# Shaping a helical minibinder for a VRR-NUC domain protein

The target was a VRR-NUC domain-containing protein from a bacterium of the Terrabacteria group, and the sequence used may represent just one domain of it. Its site spanned strands, loops and a helix, with aromatic and aliphatic side chains alongside several charged ones.

Target sequence: MNKETVLQNKIRVGLSDIAVTFRINVGTFKVGDRYISTGVPAGFSDIFGYRRKDGKAFFIEVKTETGRATERQERFIKKMIQNGALAGIARSVEEARRIVNGS

Starting binder, 87 residues: MTEEEVEEKLKKLLEKFFEDLEEALEFFAESDAERAQKKFKKIQEIVKRGINKIAKSGPSKKIPKNVYKSFSAIISAIMDFFEEDNQ

The predicted pose of the binder on its target:
Amino acid sequence: MNKETVLQNKIRVGLSDIAVTFRINVGTFKVGDRYISTGVPAGFSDIFGYRRKDGKAFFIEVKTETGRATERQERFIKKMIQNGALAGIARSVEEARRIVNGS
Amino acid sequence: MTEEEVEEKLKKLLEKFFEDLEEALEFFAESDAERAQKKFKKIQEIVKRGINKIAKSGPSKKIPKNVYKSFSAIISAIMDFFEEDNQ
Repeated sequence: MNKETVLQNKIRVGLSDIAVTFRINVGTFKVGDRYISTGVPAGFSDIFGYRRKDGKAFFIEVKTETGRATERQERFIKKMIQNGALAGIARSVEEARRIVNGS
Repeated sequence: MTEEEVEEKLKKLLEKFFEDLEEALEFFAESDAERAQKKFKKIQEIVKRGINKIAKSGPSKKIPKNVYKSFSAIISAIMDFFEEDNQ
């Protein structure tokens, strides 16, 4: 499991007291003799969900210390913020919690 | 239903909605924006009905309705984002 996936898992656990989270179903799987992509197009955030206390939606793009969000990932985050969601880039559980708490 | 059962039903409903959304967005990759938009609207109505049923069955309408309101506000923005990039 790569470092970004490990961090995504840690963030979901670290948000579980304040949020219900979902992961993007990204990948290819076999149906009969063919492969089907189930991934969301590039740009969609890695983790999304709703805050337990009030149901407010959030979107979190996860990056390791050296990872950079793409222009498309940043545009998606900005679009979600403009439309009333909590959103941002997180490199730690603490940063993810700040996004969901709205600070 | 208990609050825990409501949450589990909301989670499953949103997971299914998101899977269906992935399929709808693939029509943009195939340059079939009209089919993508039609499927997207249908999925939105199904989620609305599902969330409303959950809200009526649970101990409180507050969280299910706020979840619907929050995701409803951004669902069109999600579609617009991916439609813009595929034109």

All structures and effects described here were predicted, and none was measured.

The starting binder met the target with its first and third helices. Each mutant was built on and compared with the parent sequence, meaning the best design up to that point. Substitutions always refer to the binder, and target residues are identified as such.

## 1. L10K+E15W+A77W

Predicted affinity decreased sharply with L10K+E15W+A77W. In the parent sequence, L10 and E15 on helix 1 had grazed target Y50 and rested on target F22, respectively, while A77 on helix 3 lay against target K79 and N83. The mutant could not be placed reliably, so its contacts offered no explanation. Two bulky tryptophans may have been hard to accommodate, but no single substitution could be blamed.

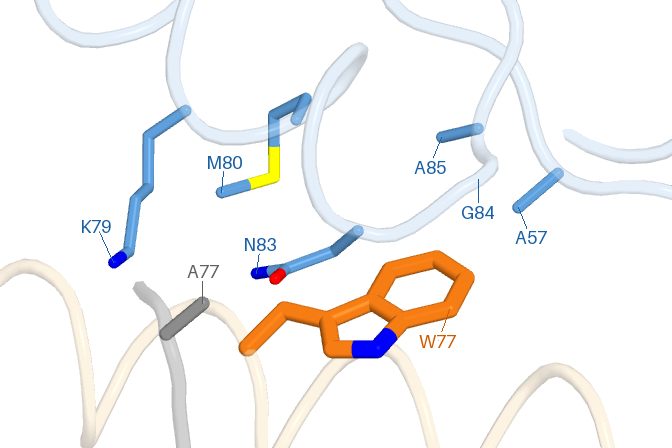
A77W with target K79, M80 and N83, showing the old side chain in gray, the new one in orange and target residues in blue. The close-ups each come from a single predicted structure, whose polar contacts are dashed; the description keeps to bonds found in a majority of the models.

## 2. L14N+E22V+N66K

L14N+E22V+N66K left predicted affinity about the same. On helix 1, N14 kept leucine's contact with target Y50, lost target F22 and hydrogen-bonded to the backbone of target G55. V22 settled against target F22 and F48, whereas glutamate had only skimmed nearby loops. On helix 3, K66 gave up asparagine's contacts with target D54.

The binder also shifted, breaking the salt bridge from its E7 to target R52. Gains and losses may have cancelled, and the parent sequence was retained.

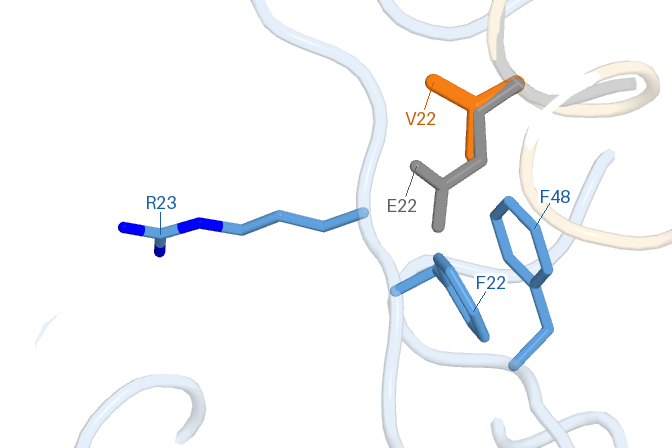
E22V with target F22, R23 and F48, with the parent binder laid onto the mutant's pose.

## 3. L10V+L25S

The helix 1 pair L10V+L25S was predicted to diminish binding greatly. L10 had brushed target Y50, and L25 had leaned on target P41. No dependable bound arrangement emerged for the mutant. A small, polar serine would plausibly cover a proline ring less well than leucine, although its effect could not be separated from that of L10V.

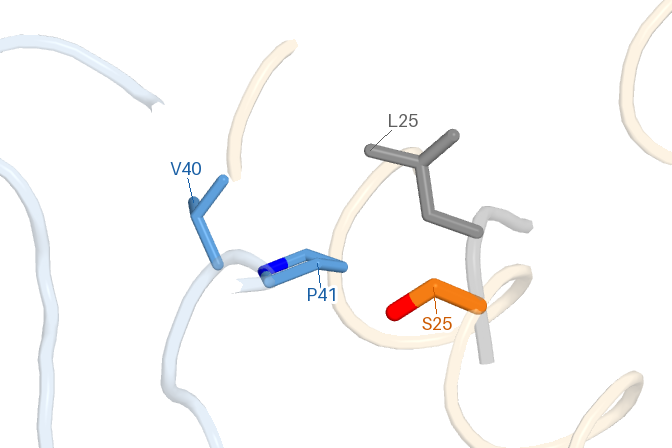
L25S with target V40 and P41, with the mutant laid onto the parent's pose.

## 4. N66Q

The modelled interaction got stronger with N66Q. On helix 3, asparagine had both touched target D54 and hydrogen-bonded to its backbone. Glutamine kept the contact but lost the hydrogen bond, so the contacts did not explain the gain. Its amide, on a side chain one carbon longer, may simply have fitted this loop more comfortably. This mutant became the parent sequence.

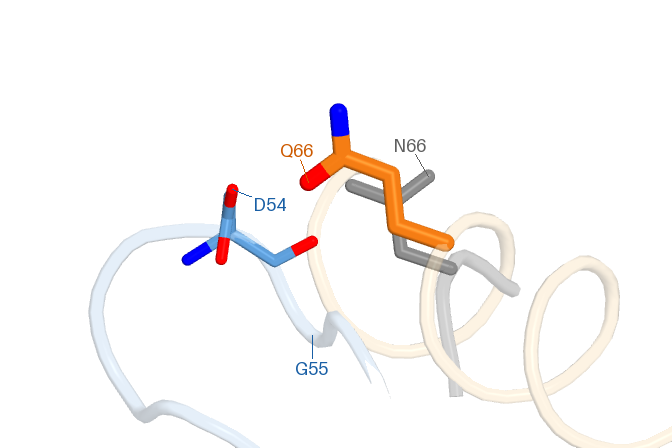
N66Q beside target D54 and G55.

## 5. F71M

F71M was expected to reduce affinity. The phenylalanine on helix 3 had lain against target G49 and A57, whereas methionine made no lasting contact. Such small residues leave a strand surface exposed, which probably suited a broad, rigid ring better than a flexible chain, even a hydrophobic one.

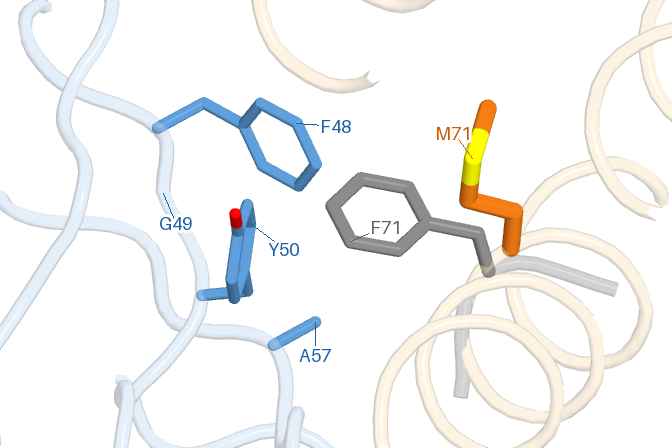
F71M with target F48, G49, Y50 and A57.

## 6. F71A

With F71A, the modelled interaction got much weaker. Alanine did not maintain the contacts with target G49 and A57, and the binder moved. Its K11, L21 and Q66 left target V20, F44 and D54, respectively, while helix 3 found new contacts with target R75, K79 and N83. The loss was larger than with methionine, suggesting that position 71 needed bulk to seat the binder.

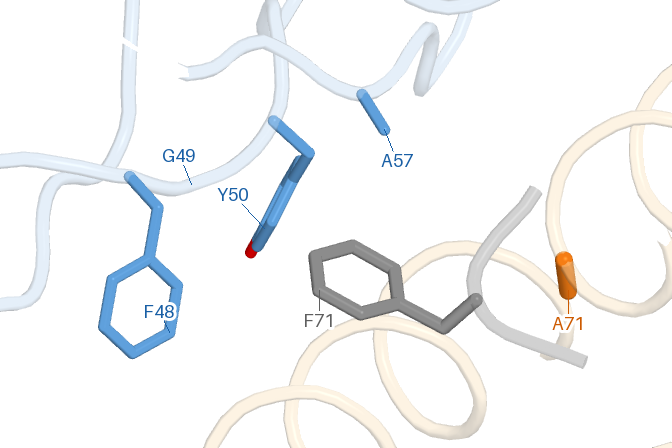
F71A with target F48, G49, Y50 and A57.

## 7. L14P+E15D+L25Y

A large decrease in predicted affinity followed L14P+E15D+L25Y, all on helix 1. L14 had nestled against target F22 and Y50, but proline made only glancing contacts. Position 15 exchanged target F22 for a salt bridge with target R12, and position 25 exchanged target V40 and P41 for contact and a backbone hydrogen bond with target N25.

The binder shifted, and its E7 lost target V20 and R52. Proline lacks the backbone NH that a helix relies on, making it a likely contributor, though it was not tested alone.

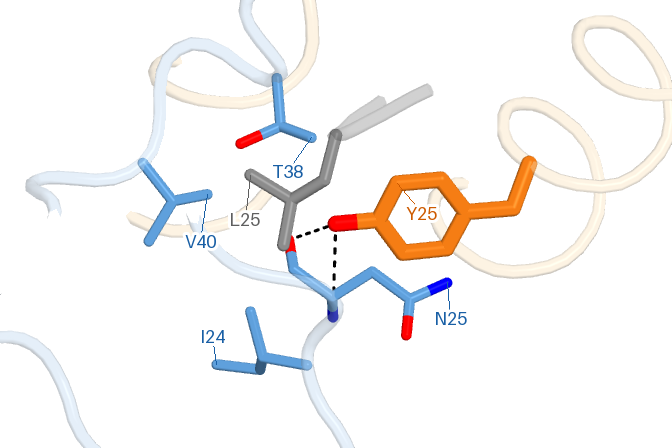
L25Y with target I24, N25, T38 and V40, with the parent binder laid onto the mutant's pose.

## 8. E22A+D80E+D85E

E22A+D80E+D85E was predicted to boost binding. On helix 3, D80 had hardly reached target K79, but the longer E80 formed a salt bridge with it, while binder E84 lost its own bridge to that lysine. E85 preserved aspartate's salt bridges with target R72 and R75. On helix 1, E22 had sat against target G39 and V40, whereas alanine only brushed target I24 and T38.

Better reach toward the target's basic helix may have helped, as may removing a charge beside an uncharged loop. All three substitutions were carried forward, their individual shares unknown.

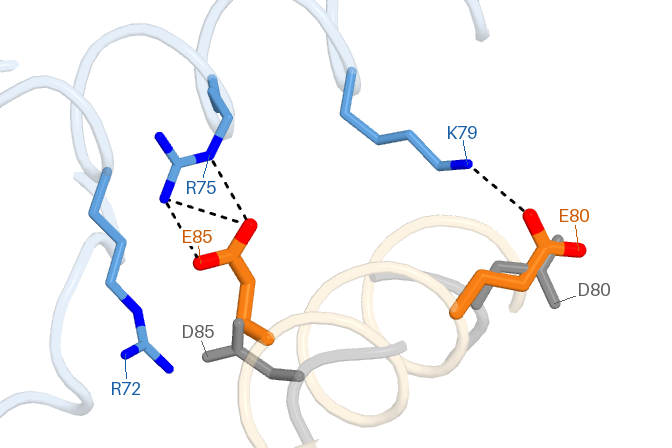
D80E and D85E with target R72, R75 and K79.

## 9. G58A+A73Q

Predicted affinity increased with G58A+A73Q. Position 58, in a binder loop, had no persistent target contact before or after. On helix 3, A73 had scarcely met target N83, while glutamine lay against it and hydrogen-bonded to its backbone. That bond offered a plausible explanation, but alanine could also have helped by stiffening the loop. Both substitutions joined the parent sequence.

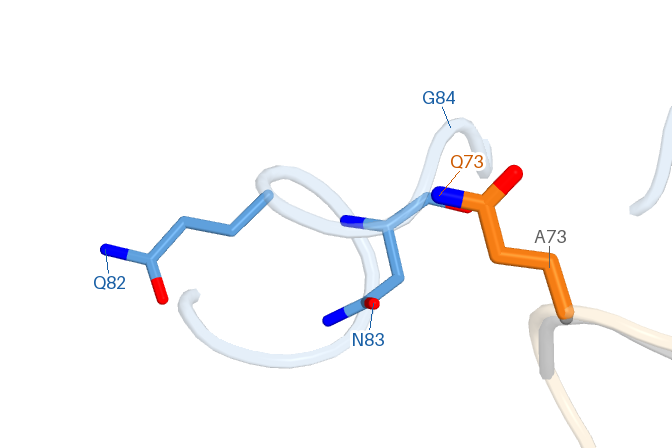
A73Q with target Q82, N83 and G84.

## 10. L13A+P64L+I74A

L13A+P64L+I74A was expected to hurt binding. Neither position 13 on helix 1 nor position 64 on helix 3 engaged the target consistently in either form. I74, also on helix 3, had fitted among target F59, M80, N83 and A85, and alanine retained only target F59. Underfilling this largely hydrophobic patch was a likely cost, although the other substitutions could have affected the binder's fold.

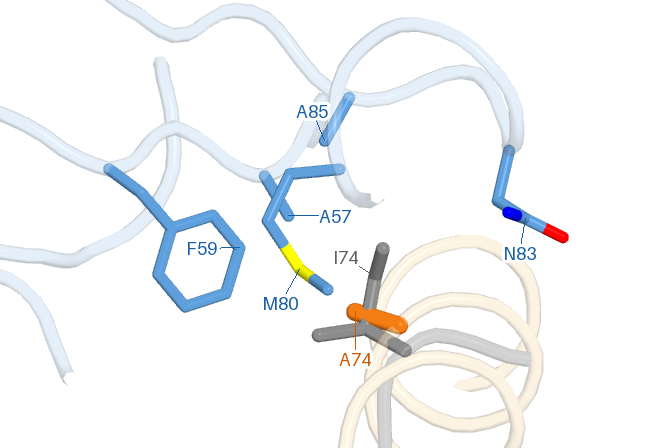
I74A with target A57, F59, M80, N83 and A85.

## 11. E7Q+L21V

The modelled interaction got weaker with E7Q+L21V on helix 1. E7 had touched target V20 and formed a salt bridge with target R52. Neutral glutamine instead hydrogen-bonded to target Y50 and the backbone of target R52. Meanwhile, the shorter V21 lost leucine's contact with target F44. The new hydrogen bonds apparently did not make up for the lost charge pair, the lost hydrophobic contact, or both.

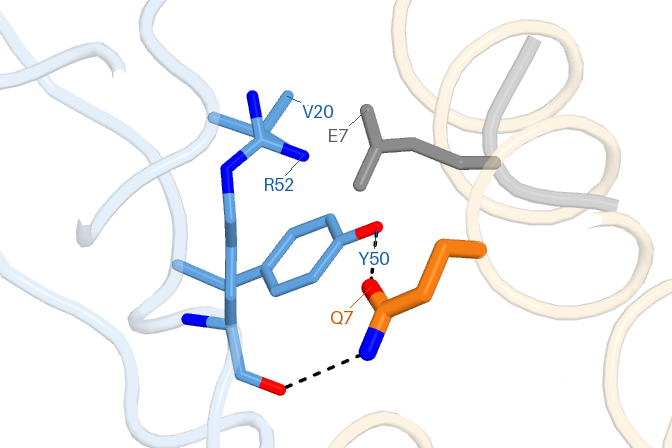
E7Q with target V20, Y50 and R52.

## 12. E7Q+I74A+I78V

Combining E7Q+I74A+I78V decreased predicted affinity. Q7 again traded the salt bridge with target R52 for hydrogen bonds, and A74 again reached only target F59. On helix 3, V78 kept isoleucine's contacts with target F44, F76 and M80 and added target F59. The contacts thus pointed more toward positions 7 and 74, although neither substitution had been isolated.

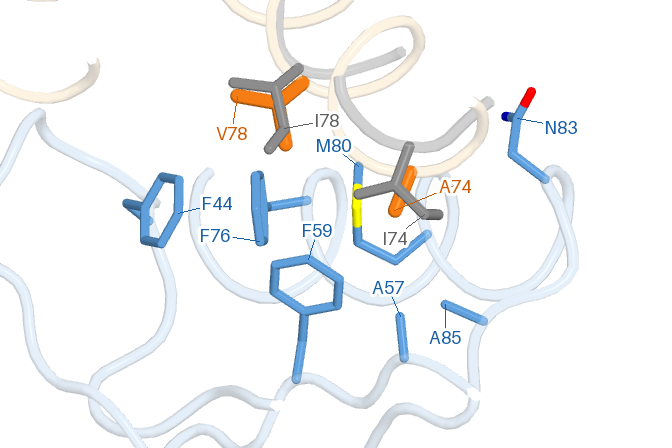
I74A and I78V with target F44, F59, F76, M80 and N83.

## 13. Q37I

Q37I made no appreciable difference to predicted binding. Position 37 lay on helix 2, where neither glutamine nor isoleucine held a contact with the target. That probably explained why swapping a polar side chain for a hydrophobic one mattered so little. The parent sequence kept Q37.

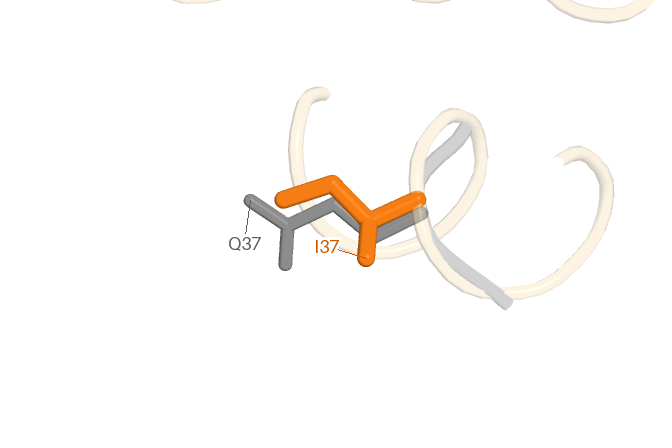
Q37I, with no target residue close enough to be drawn.

## 14. F18Y+V67L+F71R

F18Y+V67L+F71R was expected to reduce affinity severely. On helix 3, F71 had covered target G49, Y50 and A57, while arginine offered only a hydrogen bond to the backbone of target G55. L67 lost valine's contacts with target Y50 and G55. On helix 1, Y18 left target F44 and reached target G49 and Y50, hydrogen-bonding to the glycine's backbone.

The binder shifted, separating its E7 from target V20 and R52. Losing the ring at position 71 was a plausible cause, consistent with F71M and F71A, but the other changes may have contributed.

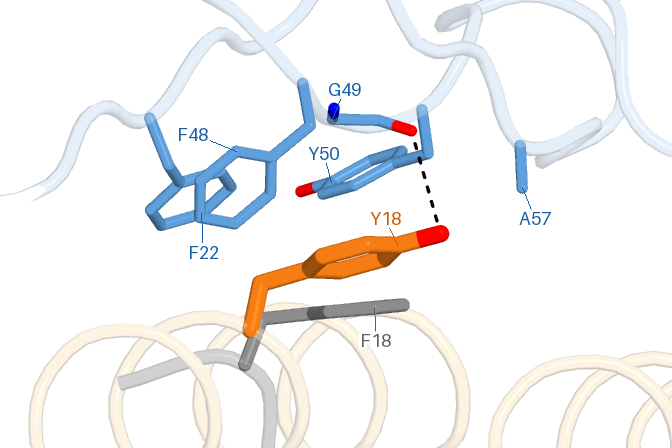
F18Y with target F22, F48, G49 and Y50, with the parent binder laid onto the mutant's pose.

## 15. F18Y+E80A

Predicted affinity decreased steeply with F18Y+E80A. F18 had occupied an aromatic cluster of target F22, F44 and F48, whereas tyrosine touched target I24 and F48. Its hydroxyl may have been poorly suited to those nonpolar surroundings. A80 lost the salt bridge to target K79, although binder E84 took over that pairing. This replacement cast some suspicion on F18Y, without establishing it as the cause.

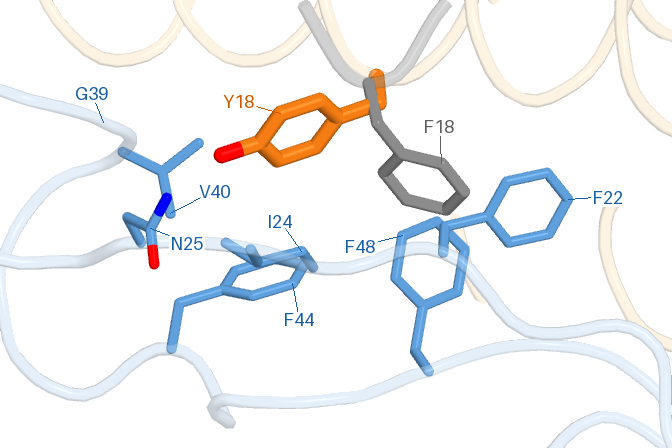
F18Y with target F22, I24, F44 and F48.

## 16. F71M

F71M, repeated on the updated parent sequence, was predicted to diminish binding. Phenylalanine had contacted target G49, Y50 and A57, and methionine held none of them steadily. Binder E7 also lost its contact with target V20, and binder L14 its contact with target F22. The preference for the ring had evidently survived the changes elsewhere.

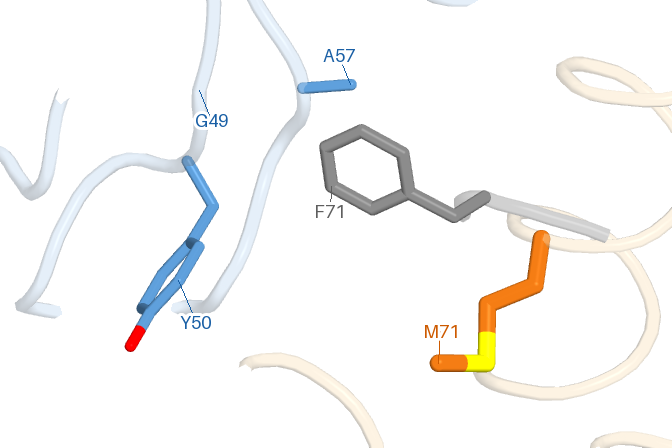
F71M with target G49, Y50 and A57.

## The final design

The best design was mutant 9, which carried E22A+G58A+N66Q+A73Q+D80E+D85E relative to the start. Its modelled interaction was far stronger than that of the starting binder, and its interface was predicted with confidence.

Final sequence: MTEEEVEEKLKKLLEKFFEDLAEALEFFAESDAERAQKKFKKIQEIVKRGINKIAKSAPSKKIPKQVYKSFSQIISAIMEFFEEENQ

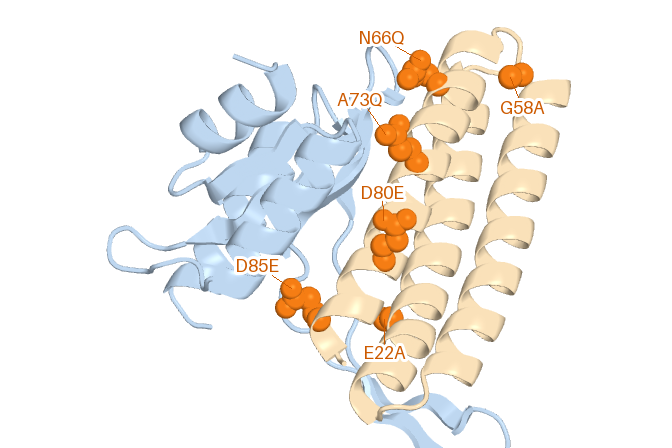
The whole final complex, with the target in pale blue, the binder in pale orange and side chains that differ from the start as orange spheres.

## What this target wants from a binder

The predictions favored a broad hydrophobic face built from two helices. The clearest preference was for phenylalanine at binder position 71, over target G49, Y50 and A57. Further along helix 3, aliphatic I74 and I78 and aromatic F81 and F82 covered the patch around target F44, F59, F76 and M80. On helix 1, F18 met the target's phenylalanine cluster, with L21 and L25 against target F44.

Around that face, the favored designs placed glutamates opposite positive charges: binder E7 at target R52, binder E80 at target K79, and binder E85 at target R72 and R75. Glutamines suited position 66, beside target D54, and position 73, beside target N83. Of the retained substitutions, only N66Q was tested alone.

The predictions argued most directly against replacing F71. With less certainty, because the substitutions came in groups, they also disfavored shrinking L21, L25 or I74, neutralizing E7 or E80, adding a hydroxyl to F18, introducing tryptophans at positions 15 and 77, and putting proline inside helix 1.